Mutating a minibinder against a DUF2147 protein

The target is a DUF2147 domain-containing protein from Sphingomonadales, possibly a single domain of it. Its binding site spans strands, loops and a helical stretch, and mixes hydrophobic side chains with charged and polar ones.

Target sequence: MTLARITIALTLLFTASTSTATAAGNKSQGVWKNPSGSVHVRAEPCGKFMCGVVVWANDKAIADAKKGSNKPLVGSSLFRDFKVVKDGVWRGRVFVPDIGKTFSGTITVLDENRLEGKGCLLGGIGCRSQIWTRISA

Starting binder, 88 residues: QAGLWSLADVKRAFDQFLEKLARDPLTRRDLENLMDGLEAYFGPDSEVVREARAALADGSDGAFARMRDRLRVAFRELRREFVRRYLN

A model of the two together, with the target as the first chain:
């Protein structure tokens, strides 16, 4: 009878490394509304990036968007090709339908229910920011 | 308003940028901070972006001075066309 079994459970660590970008993307995912509640955007993966698509807008927002675009506001991508630059922070492009132009932007998840969207036309000049609130995961 | 920026916000950004360029020299740090916005607005292959990259690669005070003048011309024209098309 031999009872010398020292089974060292090696290893198991894992894992976590592979999903860092996905975990950061998960913090941003869900449906968010702008401060006035006129637009709801679904933040979702788009390839290796995060994008934001309008899933609902009120009649005034729809009418205002027609000033610069023939395309429907609902279904438009407002946040384009955002990638993680550090935990809870993404950089990418913000589309402005009213003039058909794209600006640089930063998204910061402040907590479970608040997302800061910041756009600067010129790399720190003319910056605007808004706090978007979560509607759903 | 559908997104982060109203038309008035865009005009204000042009005005603020032109005021800064009229008042201050363009530094390397200023141009580095501008690159993402220039690429987003003009496109990564635009003449303005290529000239900005060339100024960063040159690195001389003369290169930044010429780039400042180039940006002043480009953004005065953009502001003029923006106001004409969208605000009046």
């Amino acid at each position: 009878m031999t009872l010398a079994r020292i089974t060292i459970a090696l290893t198991l660590l894992f894992t976590a490394s592979t999903s860092t970008a996905t975990a950061a993307g998960n913090k941003s995912q869900g449906v968010w509304k702008n401060p006035s509640g006129s637009v709801h955007v679904r933040a979702e993966p788009c390839g290796k990036f995060m994008c934001g698509v309008v899933v609902w807008a009120n009649d005034k927002a729809i009418a205002d968007a027609k000033k610069g675009s023939n395309k429907p506001l609902v279904g438009s991508s407002l946040f384009r090709d955002f990638k993680v630059v550090k935990d809870g922070v993404w950089r990418g492009r913000v589309f402005v339908p009213d003039i058909g132009k794209t600006f640089s932007g930063t998204i910061t998840v402040l907590d479970e229910n608040r997302l800061e969207g910041k756009g600067c036309l010129l790399g720190g000049i003319g910056c605007r920011s808004q706090i978007w609130t979560r509607i759903s995961a | 308003q559908a997104g982060l920026w109203s038309l008035a916000d865009v005009k204000r950004a042009f005005d603020q940028f032109l005021e800064k360029l009229a008042r201050d020299p363009l530094t390397r740090r200023d141009l580095e901070n501008l690159m993402d916005g220039l690429e987003a607005y003009f496109g990564p292959d635009s003449e303005v972006v290529r000239e900005a990259r060339a100024a960063l690669a040159d690195g001389s005070d003369g290169a930044f001075a010429r780039m400042r003048d180039r940006l002043r011309v480009a953004f005065r024209e953009l502001r003029r066309e923006f106001v004409r098309r969208y605000l009046n």

Every complex described here is modelled, and every outcome is a prediction drawn from those models, not a measurement. Each mutant is made from, and compared with, the best binder so far, called the incumbent.

1. What happens with Asp9→Leu, in the binder's first helix? Result: The mutant is a poorer predicted binder. Asp9 lies against target Arg128 and forms a salt bridge with it, whereas the mutant cannot be placed reliably. Leucine has a similar shape but no charge, so losing the ion pair is the likely cost.

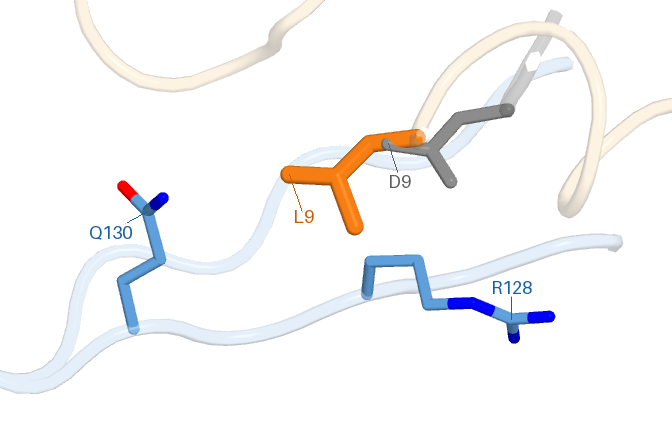
Asp9→Leu near target Arg128 and Gln130, with the old side chain gray, the new one orange and target residues blue. These views use one predicted model apiece and draw its polar contacts as dashes; a bond that most other predictions lack is treated as absent in the text.

2. How does Phe17→Asn, further along that helix, compare? Result: It is about as likely to bind, by the model, and the incumbent stays. Phe17 touches target Leu122 and Ile125. The smaller, polar asparagine keeps only Ile125, while binder Leu34 picks up target Gly123. The aromatic ring appears dispensable in this design.

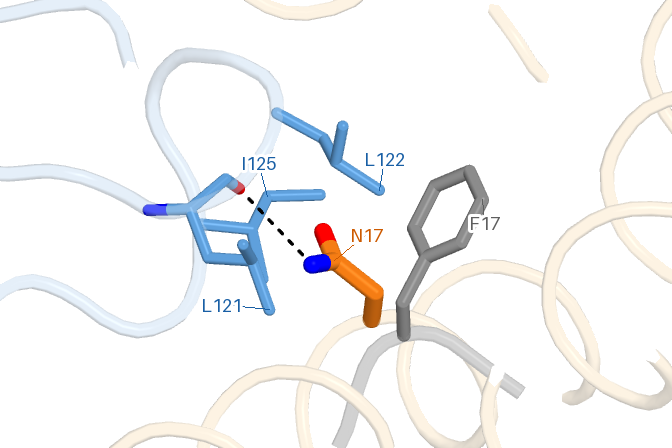
Phe17→Asn beside target Leu121, Leu122 and Ile125.

3. What does Asp9→Ile do in the first helix? Result: By the model, this mutant is less likely to bind, and its position on the target is uncertain. Isoleucine is branched and nonpolar, so it cannot reproduce aspartate's salt bridge to target Arg128, which again suggests that the charge matters.

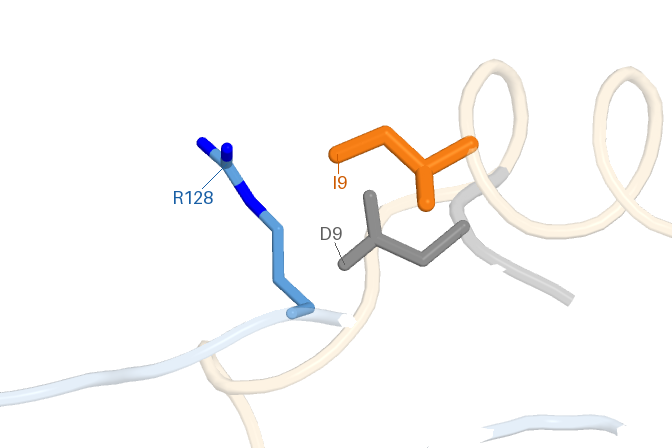
Asp9→Ile next to target Arg128.

4. How does Ala13→Gln, a helical turn beyond Asp9, fare? Result: It makes a poorer predicted binder. The methyl group of Ala13 rests on target Leu121, and no dependable arrangement emerges for the mutant. A long polar side chain may fit badly where the helix comes close to a hydrophobic residue.

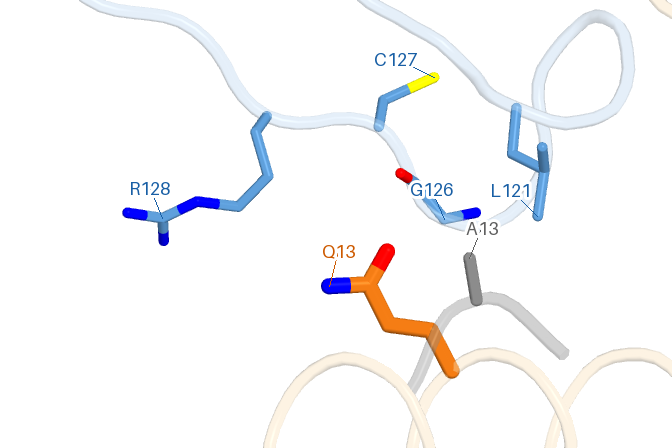
Ala13→Gln laid onto the incumbent's pose, with target Leu121, Gly126, Cys127 and Arg128.

5. What follows from Leu4→Tyr, in the binder's opening loop? Result: Binding becomes less likely, by the model. Leu4 sits against target Gly117, Lys118 and Gln130, all on strands. Tyrosine's larger, rigid ring may not fit there, although the mutant complex is too uncertain to show a particular clash.

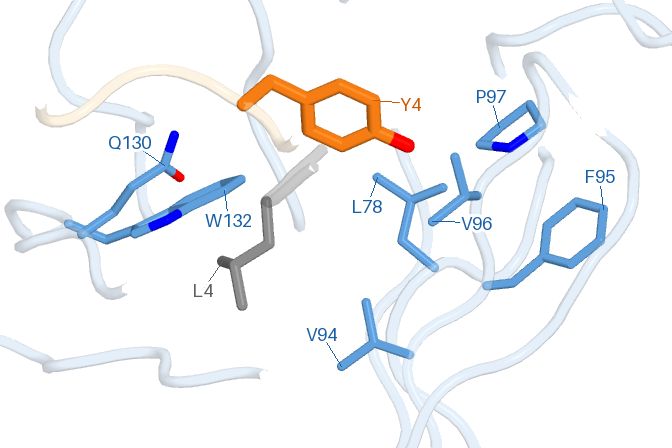
Leu4→Tyr superimposed on the incumbent's pose, with target residues including Leu78, Val96, Pro97, Gln130 and Trp132.

6. What is the effect of Leu34→Asp, in the second helix? Result: The mutant is a far poorer predicted binder. Leu34 makes a hydrophobic contact with target Leu122, and with aspartate the model finds no trustworthy placement. Burying a carboxylate against leucine is costly, and the mutation might also unsettle the binder's own helices.

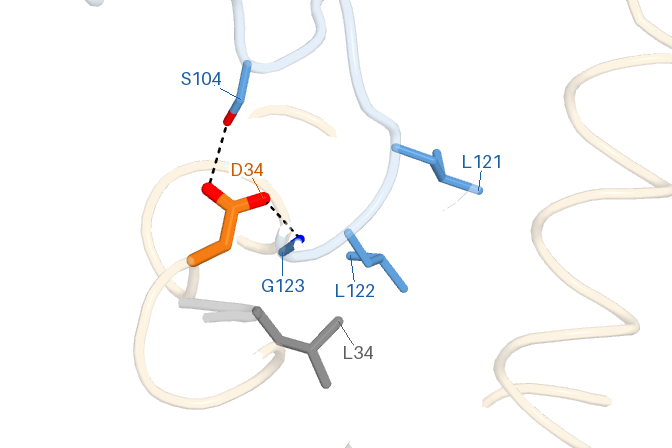
Leu34→Asp near target Ser104, Leu121, Leu122 and Gly123.

7. Where does Asp9→Trp, in the first helix, leave the design? Result: It is less likely to bind, by the model. An indole ring can in principle stack against arginine, but no reliable complex shows this one doing so. Aromatic bulk seems a poor substitute for the salt bridge to target Arg128.

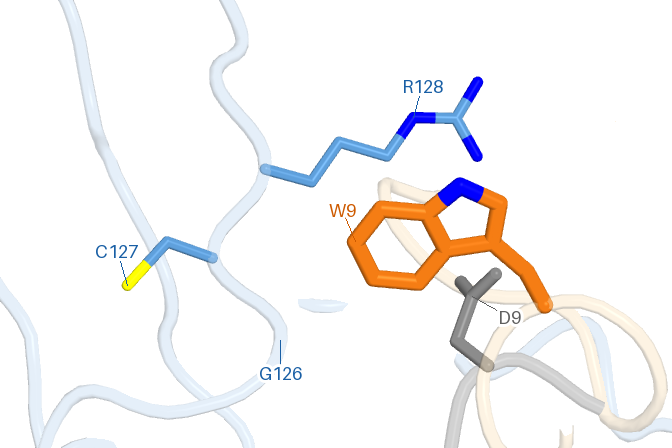
Asp9→Trp with target Gly126, Cys127 and Arg128.

8. How does the design respond to Trp5→Arg, in the opening loop? Result: It becomes a poorer predicted binder. Trp5 spreads across target Val96, Gly119, Cys120, Leu121, Gly126 and Arg128. The mutant's contacts cannot be assigned with confidence, but arginine probably fills this largely nonpolar patch less well, and it would bring a positive charge near Arg128.

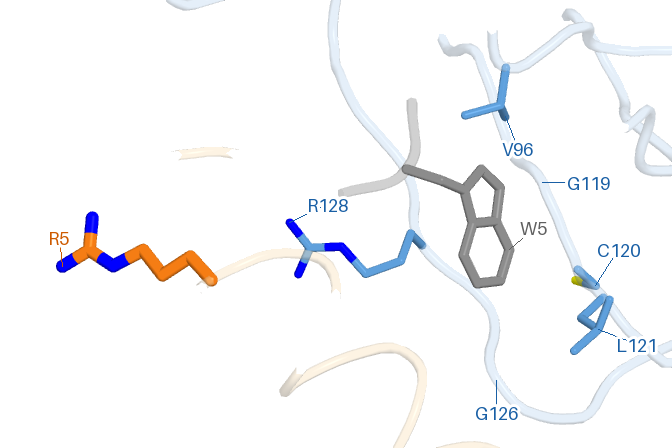
Trp5→Arg laid onto the incumbent's pose, among target Val96, Gly119, Cys120, Leu121, Gly126 and Arg128.

9. What happens with Ala40→Val, in the second helix? Result: This mutant is a better predicted binder and becomes the incumbent. Alanine touches target Arg93 and Phe103, whereas valine meets Lys101 and Phe103. Elsewhere, binder Trp5 gains contact with target Phe103 and a hydrogen bond to the Gly126 backbone, and binder Val10 reaches target Leu121. The added methyl groups may seat the helix more snugly against the strand, letting other parts of the interface settle.

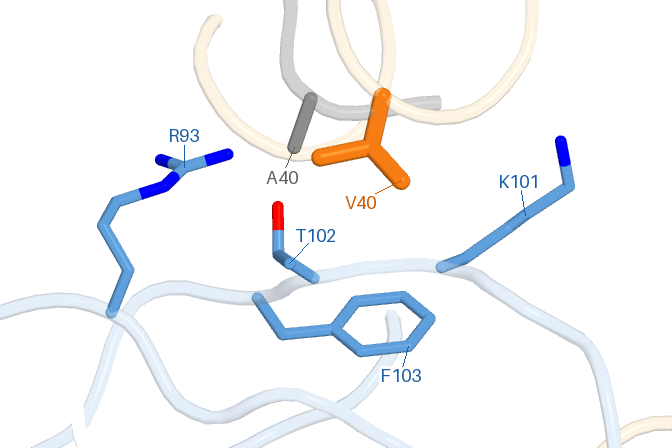
Ala40→Val with the old binder laid onto the new pose, beside target Arg93, Lys101, Thr102 and Phe103.

10. What does Tyr41→Phe do at the neighboring position? Result: By the model, the mutant is far more likely to bind, and it takes over as incumbent, retaining Val40. Both rings contact target Lys101, Phe103 and Leu122. Removing the hydroxyl forfeits a hydrogen bond to the backbone of target Leu121, while binder Leu4 gains contact with target Arg128. These contacts alone do not explain so large a gain. Possibly the hydrogen bond fails to repay the cost of stripping water from the hydroxyl.

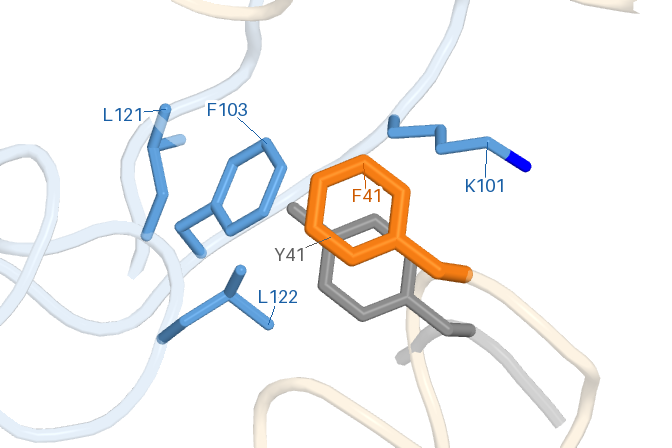
Tyr41→Phe among target Lys101, Phe103, Leu121 and Leu122.

11. How does Leu7→Met, near the start of the first helix, compare? Result: It is a poorer predicted binder. Leucine lies against target Asp98, while methionine reaches target Lys67 instead. Leaving the Asp98 loop, or having to order a more flexible side chain, could account for the decline.

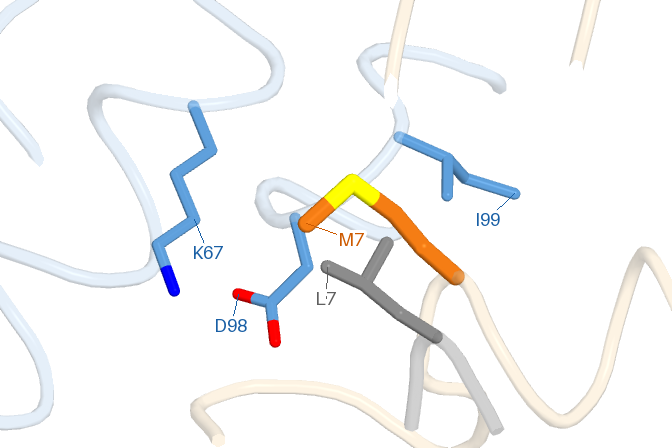
Leu7→Met near target Lys67, Asp98 and Ile99.

12. What follows from Leu4→Asp, in the opening loop? Result: The mutant is far less likely to bind, by the model. In the incumbent, Leu4 covers target Lys118, Arg128, Ser129 and Gln130, but aspartate only grazes Gln130. Binder Gln1 also loses its backbone hydrogen bond to target Asp64, and binder Ala2 leaves target Leu73 and Pro97, although binder Val40 gains target Thr102. Together with the tyrosine mutant, this suggests that a medium-sized hydrophobic side chain anchors the loop.

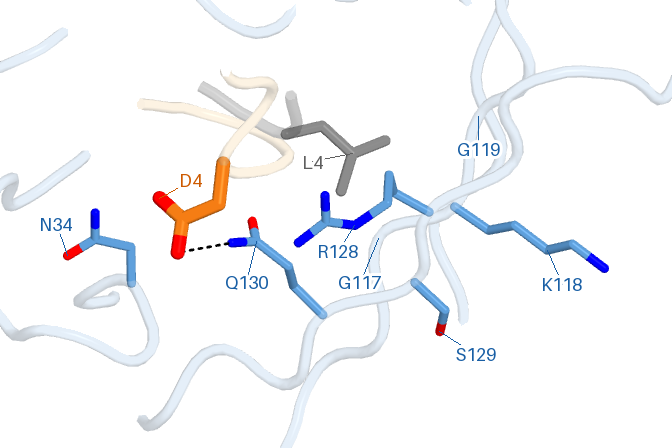
Leu4→Asp with target residues including Lys118, Arg128, Ser129 and Gln130.

13. What is the effect of Asp9→Tyr, in the first helix? Result: It yields a far poorer predicted binder. Tyrosine leans on target Gly126 and Arg128, but the salt bridge is gone. New hydrogen bonds from the backbones of binder Gly3 and Leu4, to target Gln130 and Arg128 respectively, do not make up the difference. Every replacement tried for Asp9 removes the negative charge, the simplest shared explanation.

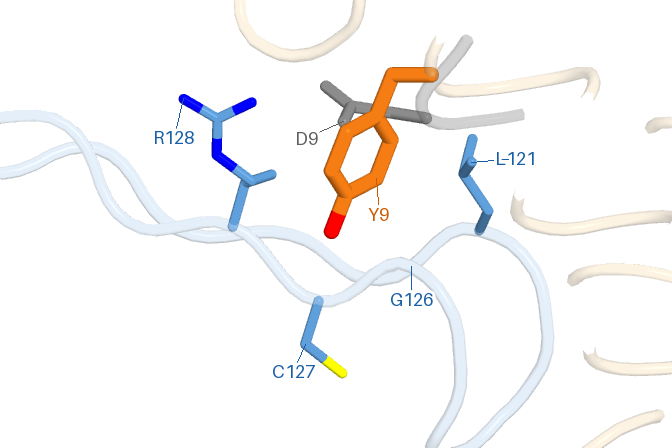
Asp9→Tyr beside target Leu121, Gly126, Cys127 and Arg128.

14. How does Phe17→Tyr, in the same helix, fare? Result: Binding is less likely, by the model. Either ring touches target Leu122 and Ile125, so the contacts offer no explanation. Asparagine is tolerated here in the starting design, which argues against polarity alone. Perhaps the hydroxyl's extra reach is the difficulty.

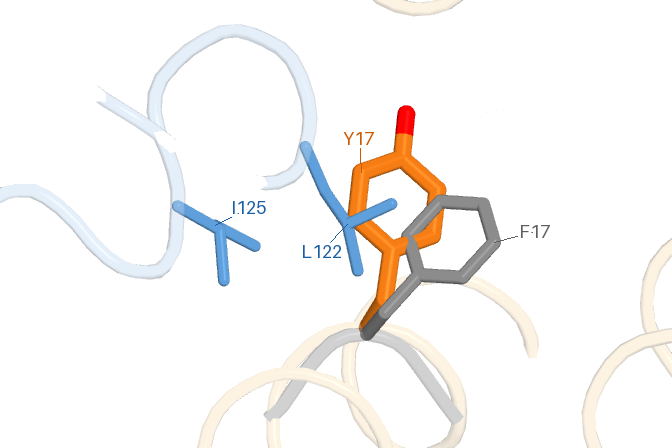
Phe17→Tyr next to target Leu122 and Ile125.

15. Where does Leu7→Pro, early in the first helix, leave the design? Result: The mutant is a better predicted binder and becomes the incumbent. Position 7 trades target Asp98 for Ile99. Binder Ala2 gains contacts with target Ala61 and Ala65, and its backbone forms a hydrogen bond to target Asp98. Proline is often tolerated in a helix's first turn, and its rigidity, in contrast to methionine's flexibility, may help position the preceding loop.

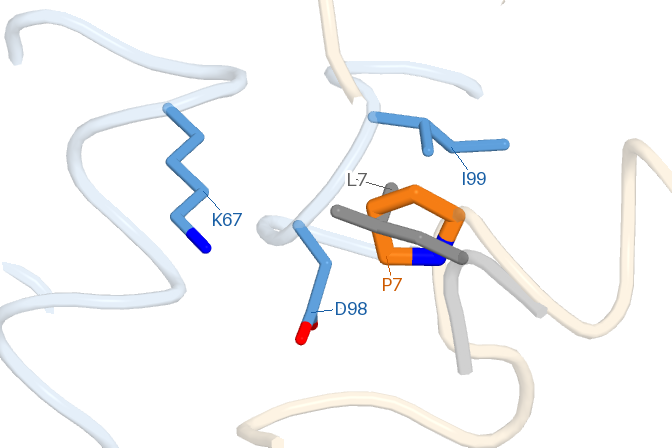
Leu7→Pro beside target Lys67, Asp98 and Ile99.

16. What does Tyr86→Met do in the fourth helix? Result: The mutant is about equally likely to bind, by the model, so the incumbent keeps tyrosine. Tyr86 touches target Lys67 and Ile99 and hydrogen-bonds to the Ile99 backbone. Methionine retains only Lys67, suggesting that this position's hold on Ile99 adds little.

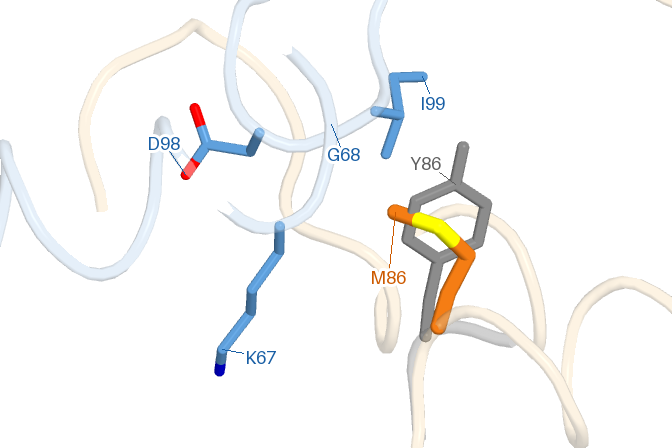
Tyr86→Met near target Lys67, Gly68, Asp98 and Ile99.

The best design overall is Leu7→Pro + Ala40→Val + Tyr41→Phe. It is a far better predicted binder than the start, and its interface is modelled with confidence.

Final sequence: QAGLWSPADVKRAFDQFLEKLARDPLTRRDLENLMDGLEVFFGPDSEVVREARAALADGSDGAFARMRDRLRVAFRELRREFVRRYLN

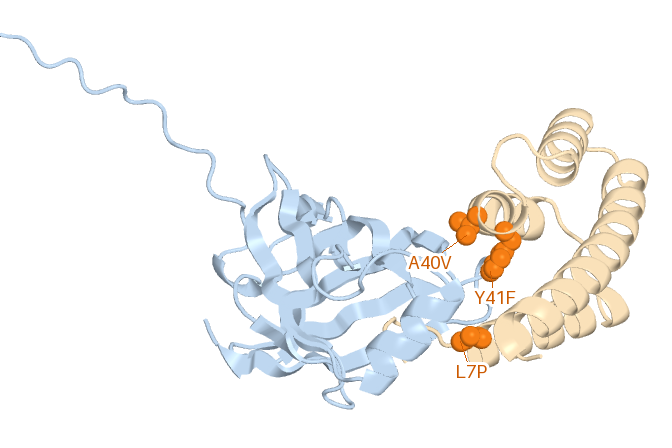
The whole final complex, with the target pale blue, the binder pale orange and the side chains of Leu7→Pro + Ala40→Val + Tyr41→Phe as orange spheres.

Against this target, the predictions favor a mostly hydrophobic interface with a well-placed charge. In the binder's opening loop, they favor leucine at 4, against target Arg128 and Gln130, and tryptophan at 5, across the patch around target Val96, Phe103 and Leu121. The first helix does best with rigid proline at 7, aspartate at 9 to pair with target Arg128, and small alanine at 13 against target Leu121.

In the second helix, the preferred side chains are nonpolar: Leu34, Val40 and Phe41 together cover target Phe103 and Leu122. Binder positions 17 and 86 appear less demanding, accepting asparagine and methionine respectively. The predictions advise against aspartate at 4 or 34, arginine at 5, methionine at 7, hydrophobic or aromatic replacements at 9, glutamine at 13, and tyrosine at 4, 17 or 41, even where its hydroxyl offers a hydrogen bond.